Student: What is the target?

Tutor: A GrpB family protein from Bacillota, possibly just one domain of it.

Student: Here are the sequences, with the binder an antibody Fv.

Target: MHTKHIEIENYDPKWLFNFNKIKNILVAKLDGFVLDIEHVGSTAVVGLCAKPILDIDVVIKDYSNFDLIKRKLSKLGYTCEGDLGIPDRFAFCYDESKSKLFRHHLYVCPVFF

Starting binder: VH: EVQLQESGPSLVKPSQTLSLTCSVTGDSISRGGWSWIRKFPGNKLEYMGYIGRLGITLYHPSLKSRISITRDTSKNQHYLQLSSVTTEDTATYYCANRGFRYWGEGTLVTVSA VL: DIVLTQSPATLSVTPGDSVSLSCRASQSIGNILHWYQQKSHESPRLLIKYASKLMSGIPSRFSGSGSGTDFTLSINSVETEDFGMYFCQQVYTSHPTFGGGTKLEIK

The two are predicted to dock like this:
């Protein structure tokens, strides 16, 4: 029931627009703790067909404030899923019932990853 | 494919400012943050600093009073300035991407009277 | 700063030998340790991330292991193109540091 079949679509300029909306929210919420917010993956490549799911990297200095960062993200509706098999890159999911943000995957990683 | 190339003077006098340019070319995957690293005579590597797309910098504490990393996104370049150099700043200087996957070829800078 | 101590400083071997290079960290860094190869007049080449993840395009004779403070780079059956410097790097903190290197040279 909650599993959705998401197909490849032609590049949509609204992917960049929606990334910027999410970026602005994250920068505001995580002020002082992030070094960068990067749009990555296929939806970040202009003109490339992709599943309409954004991939977003939150670049942090190191893990010294990670628990605080997790708590701030939980107030936006994100839950940490662990590293999902990729060392030192933590995946977050969000509860769509609590968020109107465009569908995305969020990752938190130290700056030198 | 991503390529990085350092450029600048190979000889700098003590007390002057060392200024280097890193030129980045390649496909869209090259648009992350950037680092400078140097290798001293005797094979000692030292991380110098980072700049991200938000303009936030991160510098080695020992260099913080002398280092400036800036960028010009319209030229796809980033720059290293190191002020008040001494002979101890003689090294091969490299630029690299945030993840250290892509490195420039390196440029030797000699600080000598 | 986190100090990385590499040993031995020099390792002299014959092609076909299998070798192990050591990197010890001054404090626990989990698995946040990378390995590089650097040949004369070349840029460093990233071999392994996160102690054990072999990078794409790196021969399978290279492998890495360890966690915490003790890390090992292994080369099974050294080839002539493998001679050069090997550096470990920690990126556990926002202040990366490198080991002093191990020179792998022909006997």
């Amino acid at each position: 029931m909650h599993t959705k079949h998401i197909e490849i679509e032609n590049y949509d300029p609204k992917w960049l627009f929606n990334f910027n909306k999410i970026k602005n929210i994250l920068v505001a919420k995580l002020d002082g703790f992030v070094l960068d917010i990067e749009h990555v993956g296929s939806t970040a490549v202009v003109g490339l067909c992709a599943k309409p799911i954004l991939d977003i990297d939150v670049v942090i200095k190191d893990y010294s404030n990670f628990d605080l960062i997790k708590r701030k993200l939980s107030k936006l509706g994100y839950t940490c899923e662990g590293d999902l098999g990729i060392p030192d890159r933590f995946a977050f999911c969000y509860d769509e019932s609590k968020s109107k943000l465009f569908r995305h995957h969020l990752y938190v990683c130290p700056v030198f990853f | 494919e991503v390529q990085l190339q350092e450029s600048g003077p190979s000889l700098v006098k003590p007390s002057q400012t060392l200024s280097l340019t890193c030129s980045v070319t390649g496909d869209s995957i090259s648009r992350g943050g950037w680092s400078w690293i140097r290798k001293f005579p005797g094979n000692k590597l030292e991380y110098m600093g980072y700049i991200g797309r938000l303009g936030i910098t991160l510098y080695h504490p020992s260099l913080k009073s002398r280092i400036s990393i800036t960028r010009d996104t319209s030229k796809n370049q980033h720059y290293l300035q190191l002020s008040s150099v001494t002979t101890e700043d003689t090294a091969t200087y490299y630029c690299a991407n945030r993840g250290f996957r892509y490195w420039g070829e390196g440029t030797l800078v000699t600080v000598s009277a | 700063d986190i100090v990385l101590t590499q040993s031995p400083a020099t390792l002299s071997v014959t092609p076909g030998d299998s070798v192990s290079l050591s990197c010890r960290a001054s404090q626990s860094i989990g698995n946040i340790l990378h390995w590089y190869q650097q040949k004369s007049h070349e840029s460093p080449r990233l071999l392994i991330k996160y102690a054990s993840k072999l990078m794409s395009g790196i021969p399978s004779r290279f492998s890495g292991s360890g966690s915490g403070t003790d890390f090992t780079l292994s080369i099974n059956s050294v080839e002539t193109e493998d001679f050069g410097m090997y550096f470990c790097q920690q990126v556990y903190t926002s202040h990366p540091t490198f080991g002093g290197g191990t020179k792998l040279e022909i006997k």

Where is the site?

Tutor: It spans target strand residues L35 to H39, D57 and V59, the tail from P110 to F113, a loop carrying P87 and D88, and nearby helical residues. Binder residues are marked HC (heavy chain) or LC (light chain) and numbered sequentially along each chain; unmarked residues are the target's. Every structure and outcome here comes from computation, with no experimental test.

Student: Each step is compared with the parent, the best design so far. What does HC I56→D + HC R98→H do?

Tutor: It is predicted to destabilize the complex severely. In the parent, HC I56 rests on L35, while HC R98 in CDR-H3 forms a salt bridge with E38 and hydrogen-bonds to the backbone of P110 and V111. The variant has no reliable pose, but aspartate seems ill suited to a leucine neighbor, and histidine is short and mostly uncharged.

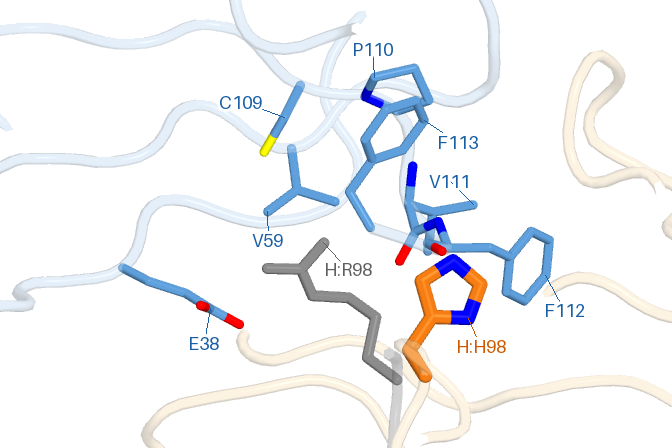
HC R98→H laid onto the parent's pose near E38 and V111, with the old side chain gray, the new one orange and target residues blue. These views use one predicted model apiece and draw its polar contacts as dashes; only those that persist from model to model count as bonds in the text.

Student: And HC L58→I + HC G99→A?

Tutor: A predicted loss. HC L58 lies against K61 and F112, and HC G99 grazes F113. Either replacement might crowd the tail, though the variant's placement is too uncertain to tell.

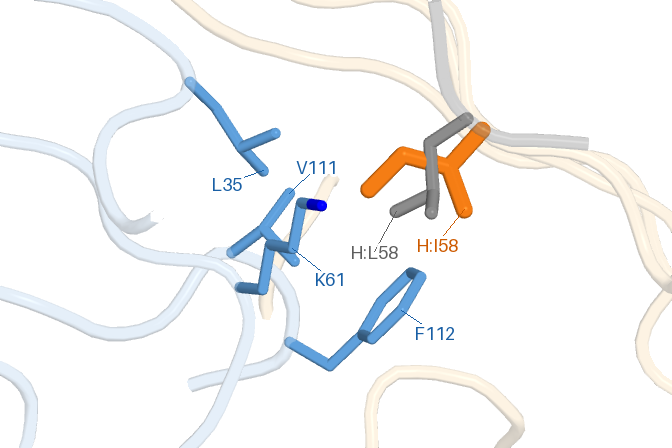
HC L58→I beside target K61 and F112.

Student: What about HC G52→N alone?

Tutor: Computed binding drops sharply. This CDR-H2 glycine only brushes D36, and no dependable pose emerges for asparagine. Perhaps there is no room for that side chain, or the loop needs glycine's backbone freedom.

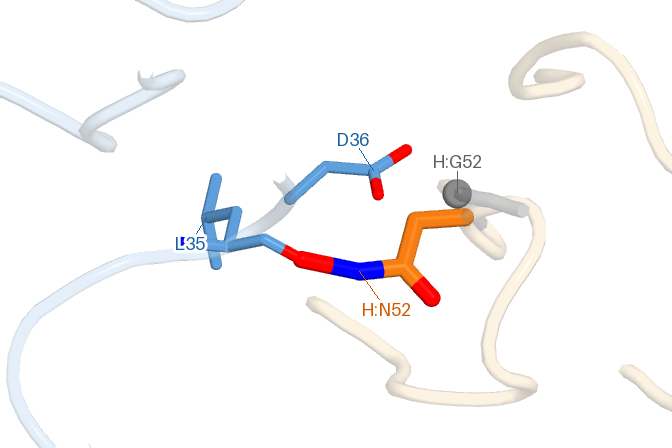
HC G52→N near target L35 and D36.

Student: How does HC Y50→R fare?

Tutor: It is expected to hurt. The tyrosine in CDR-H2 covers L35 and V111. Arginine would bring a charge to that nonpolar patch, a plausible cause, although the variant's pose is unresolved.

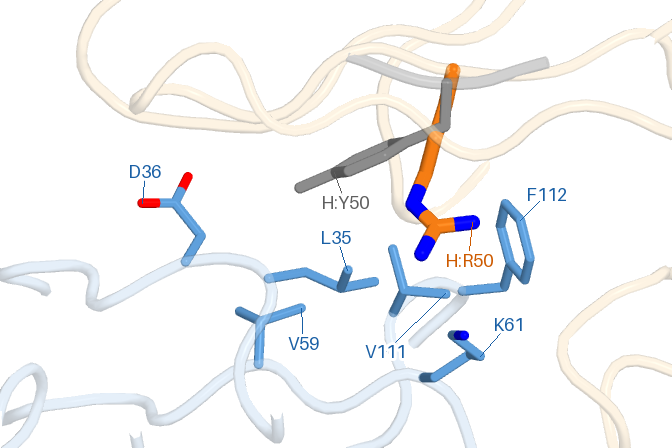
HC Y50→R laid onto the parent's pose near L35 and V111.

Student: What comes of HC G32→H + LC N31→I?

Tutor: A predicted gain, so this becomes the parent. LC N31 in CDR-L1 has no steady contact, whereas isoleucine settles against P87, a suitably nonpolar partner. HC G32 skims E38, and histidine lightly touches D36 and H39 too. HC R98 also gains packing on E38 and a salt bridge with D57. The credit belongs to the pair.

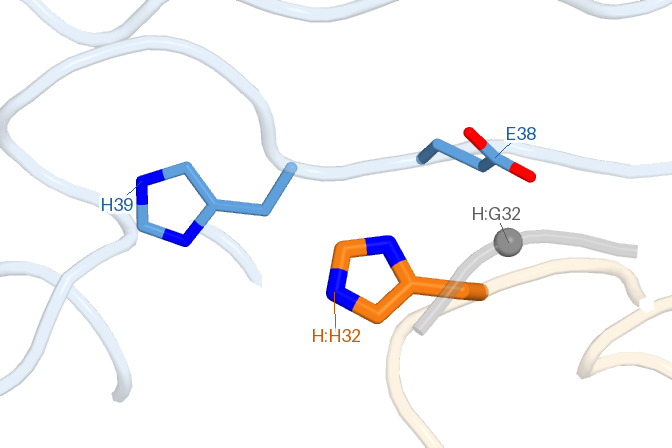
HC G32→H near target E38 and H39.

Student: Next, HC L54→K + LC Y50→R?

Tutor: Computed binding goes down steeply. HC L54 leans on V27 and D36; lysine loses V27 and sits near the like charge of K23. LC Y50 contacts P87, D88 and F113; arginine forms a salt bridge with D88 but gives up F113. The pose shifts, and the new ion pair apparently cannot offset the other changes.

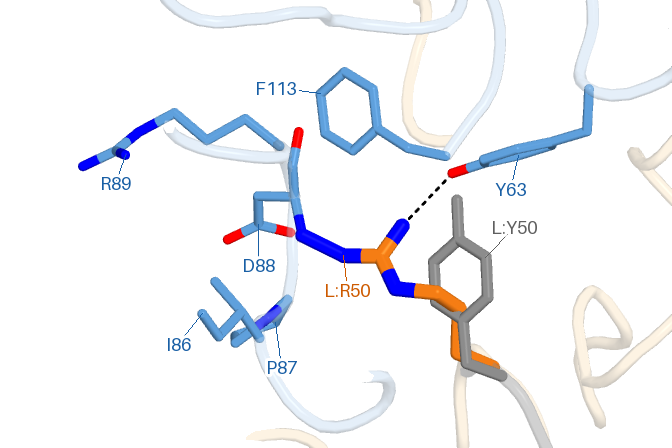
LC Y50→R near D88 and F113, with the old binder laid onto the new pose.

Student: And HC F100→I + LC Y50→T?

Tutor: This is predicted to destabilize the complex. Isoleucine still meets F112, as HC F100 does. Threonine, however, hardly reaches D88, losing the tyrosine's hydrogen bond there and its packing on P87 and F113. LC K53 gains a salt bridge with D88, which seems not to make up for two lost aromatic rings.

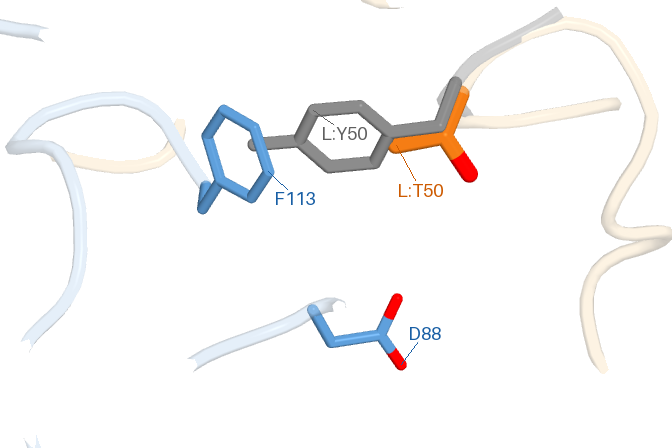
LC Y50→T near D88 and F113, with the old binder laid onto the new pose.

Student: What happens with HC H32→D + HC R98→Y?

Tutor: A large predicted loss, with no trustworthy pose. Tyrosine cannot reproduce the salt bridges from HC R98 to E38 and D57. Aspartate at HC 32 might also be repelled by D36 and E38, which the histidine grazes.

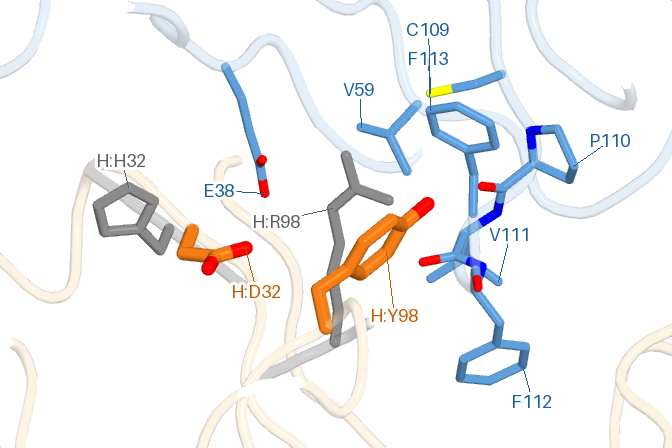
HC H32→D + HC R98→Y laid onto the parent's pose near E38 and V111.

Student: How about HC Y50→N + HC R98→K?

Tutor: It is expected to hurt badly. Asparagine offers little surface for L35 and V111. Lysine keeps the charge but lacks arginine's forked tip, which can engage several partners at once. Both are only possible causes, since the variant cannot be placed with confidence.

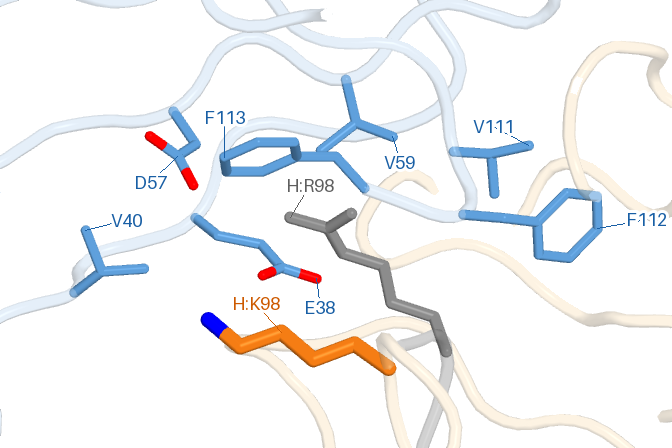
HC R98→K laid onto the parent's pose near E38, D57 and V111.

Student: And HC Y50→M + LC P96→I?

Tutor: Computed binding falls a long way. Methionine keeps V111 but trades L35 for F112, while isoleucine loses the contact that LC P96 has with F112. HC R53 and HC L54 also lose packing, despite new contacts elsewhere. Being nonpolar is apparently not enough; shape seems to matter too.

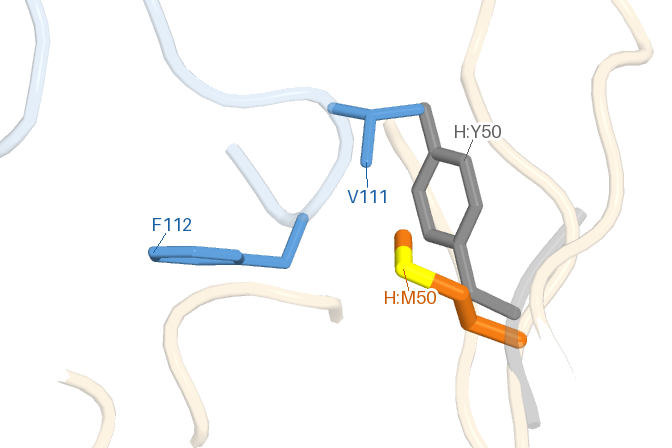
HC Y50→M near V111 and F112, with the old binder laid onto the new pose.

Student: What does HC G99→A + HC F100→D do?

Tutor: It is predicted to destabilize the complex strongly. Alanine, like glycine, only skims the tail. HC F100 packs against F112, whereas aspartate finds no steady partner. Putting a charge in place of that ring is the likelier cause, though it is not isolated.

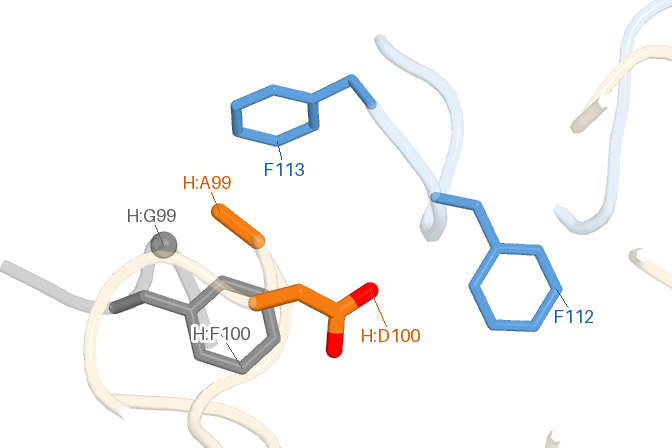
HC G99→A + HC F100→D beside target F112 and F113.

Student: Then HC R53→S + LC V91→T?

Tutor: Computed binding goes up, and both replacements carry forward. HC R53 touches F19, N20 and D36 but lies near the positive K23. Serine keeps the backbone hydrogen bond to D36 and adds bonds to D36 and the backbone of I37. Threonine contacts F112 just as LC V91 does. Relieved repulsion and a closer fit to the strand may explain the pair's gain.

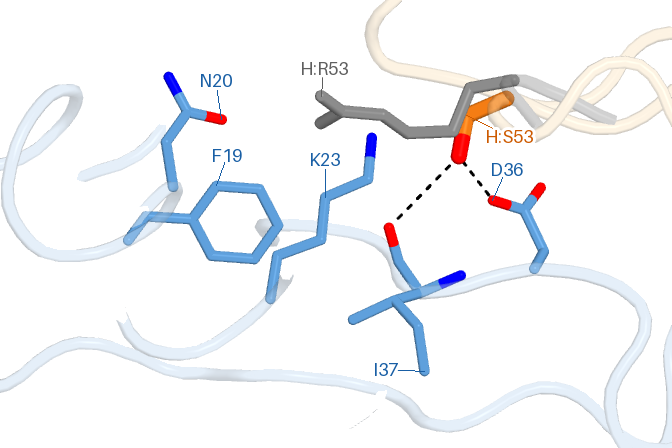
HC R53→S among target F19, K23, D36 and I37.

Student: What about HC R31→F?

Tutor: It is expected to help, and it joins the parent. The CDR-H1 arginine hydrogen-bonds to the backbone of A44; phenylalanine instead lies on helical L16, probably burying more nonpolar surface. HC Y50 also regains L35 in place of a hydrogen bond to D36, and HC R98 packs against E38 again.

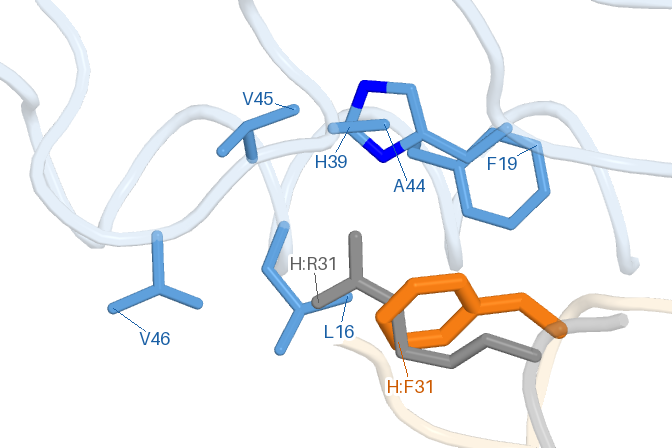
HC R31→F near target L16, F19 and A44.

Student: And LC P96→A?

Tutor: Computed binding is essentially unchanged, so the parent stays. Alanine touches F112 as proline does, although HC R98 loses its hydrogen bond to the P110 backbone. This CDR-L3 position seems to accept either compact residue.

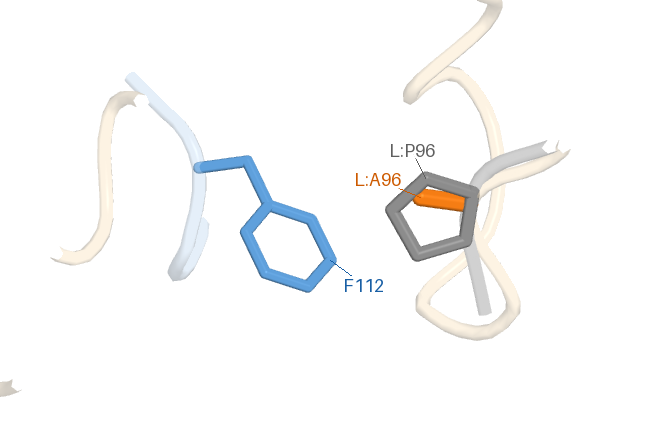
LC P96→A beside target F112.

Student: How does HC H32→Q + HC R98→L turn out?

Tutor: A heavy predicted loss. Glutamine still grazes D36 and E38, but leucine retains only the packing on V111. Both salt bridges and the hydrogen bonds to the tail's backbone vanish, probably the main cost. HC F31 also leaves L16.

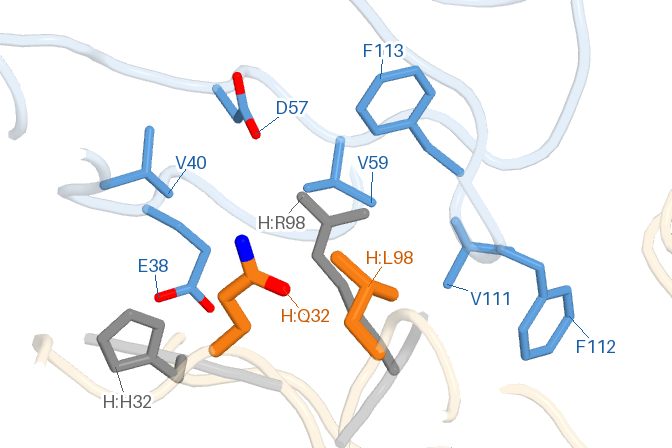
HC H32→Q + HC R98→L near target E38, D57 and V111.

Student: What of HC G33→N + HC F100→I?

Tutor: This is expected to hurt considerably. HC G33 hydrogen-bonds to E38 through its backbone, while asparagine uses its side chain. Isoleucine keeps F112. HC F31 loses L16 and HC R98 loses packing on E38, so the added bulk may displace CDR-H1, though isoleucine could contribute as well.

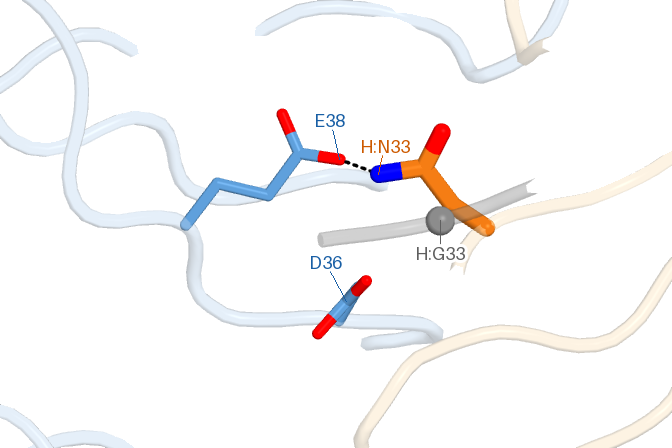
HC G33→N near target D36 and E38.

Student: And HC Y50→N + HC L54→S?

Tutor: Computed binding goes far down. Asparagine loses L35 and scarcely reaches V111 and F112. Serine hydrogen-bonds to the L35 backbone but gives up the leucine's packing on V27 and D36. One polar bond seems a poor exchange for that much covered surface.

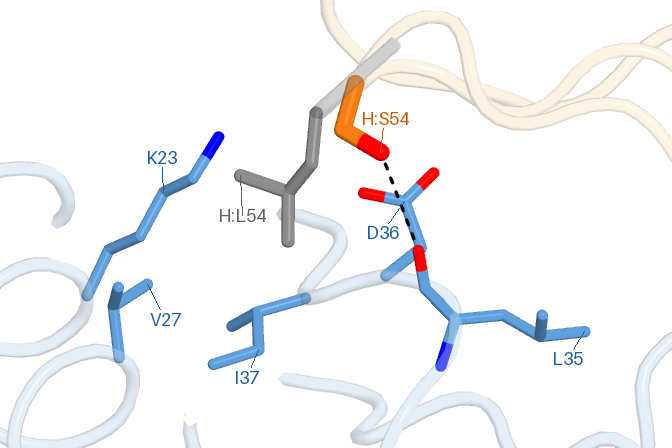
HC L54→S near target V27, L35 and D36.

Student: What about HC L54→I + HC R98→G?

Tutor: A predicted loss. Isoleucine keeps D36, adding a backbone hydrogen bond, and swaps V27 for L35. Glycine forfeits the arginine's salt bridges and hydrogen bonds, merely brushing V111 and F112. The contacts do not explain why this costs less than the other steps that replace HC R98.

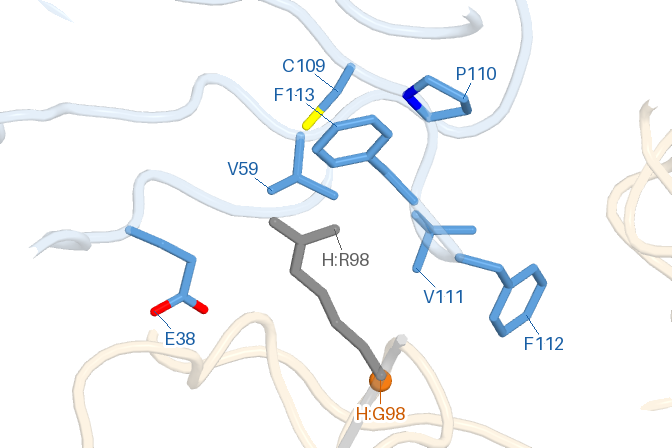
HC R98→G near target E38, V59 and V111.

Student: Which design is best overall?

Tutor: The one carrying HC R31→F + HC G32→H + HC R53→S + LC N31→I + LC V91→T. It is predicted to bind far better than the start, with a confidently modelled interface.

Its sequence: VH: EVQLQESGPSLVKPSQTLSLTCSVTGDSISFHGWSWIRKFPGNKLEYMGYIGSLGITLYHPSLKSRISITRDTSKNQHYLQLSSVTTEDTATYYCANRGFRYWGEGTLVTVSA VL: DIVLTQSPATLSVTPGDSVSLSCRASQSIGIILHWYQQKSHESPRLLIKYASKLMSGIPSRFSGSGSGTDFTLSINSVETEDFGMYFCQQTYTSHPTFGGGTKLEIK

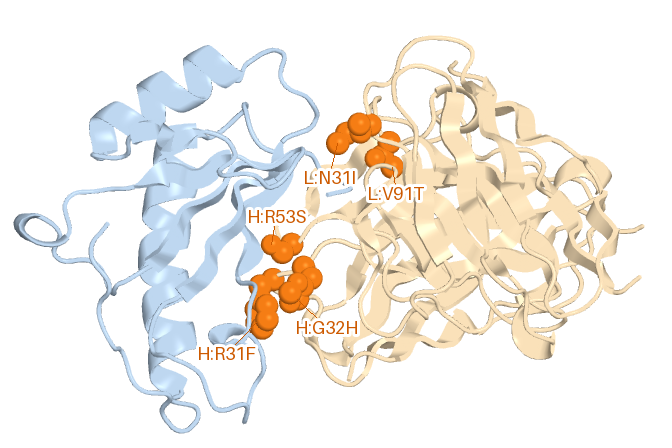
The whole final complex, with the target pale blue, the binder pale orange and side chains that differ from the start as orange spheres.

Student: So what does this target want from a binder?

Tutor: The predictions favor an arginine at HC 98, bridging E38 and D57 and bonding to the tail's backbone. Every step replacing it loses, though each includes a second replacement. They favor aromatic rings at HC 50 for L35 and V111, HC 100 for F112, and LC 50 for P87, D88 and F113. Nonpolar side chains suit the edges: HC F31 on L16, HC L54 on V27 and LC I31 on P87.

Along the strand, they favor small residues, with glycine at HC 33 and HC 52 and serine at HC 53 bonding to D36 and K23. LC 96 can be proline or alanine. They argue against positive charge near K23, charged or small polar groups on the nonpolar patches, and extra bulk where glycine meets the strand.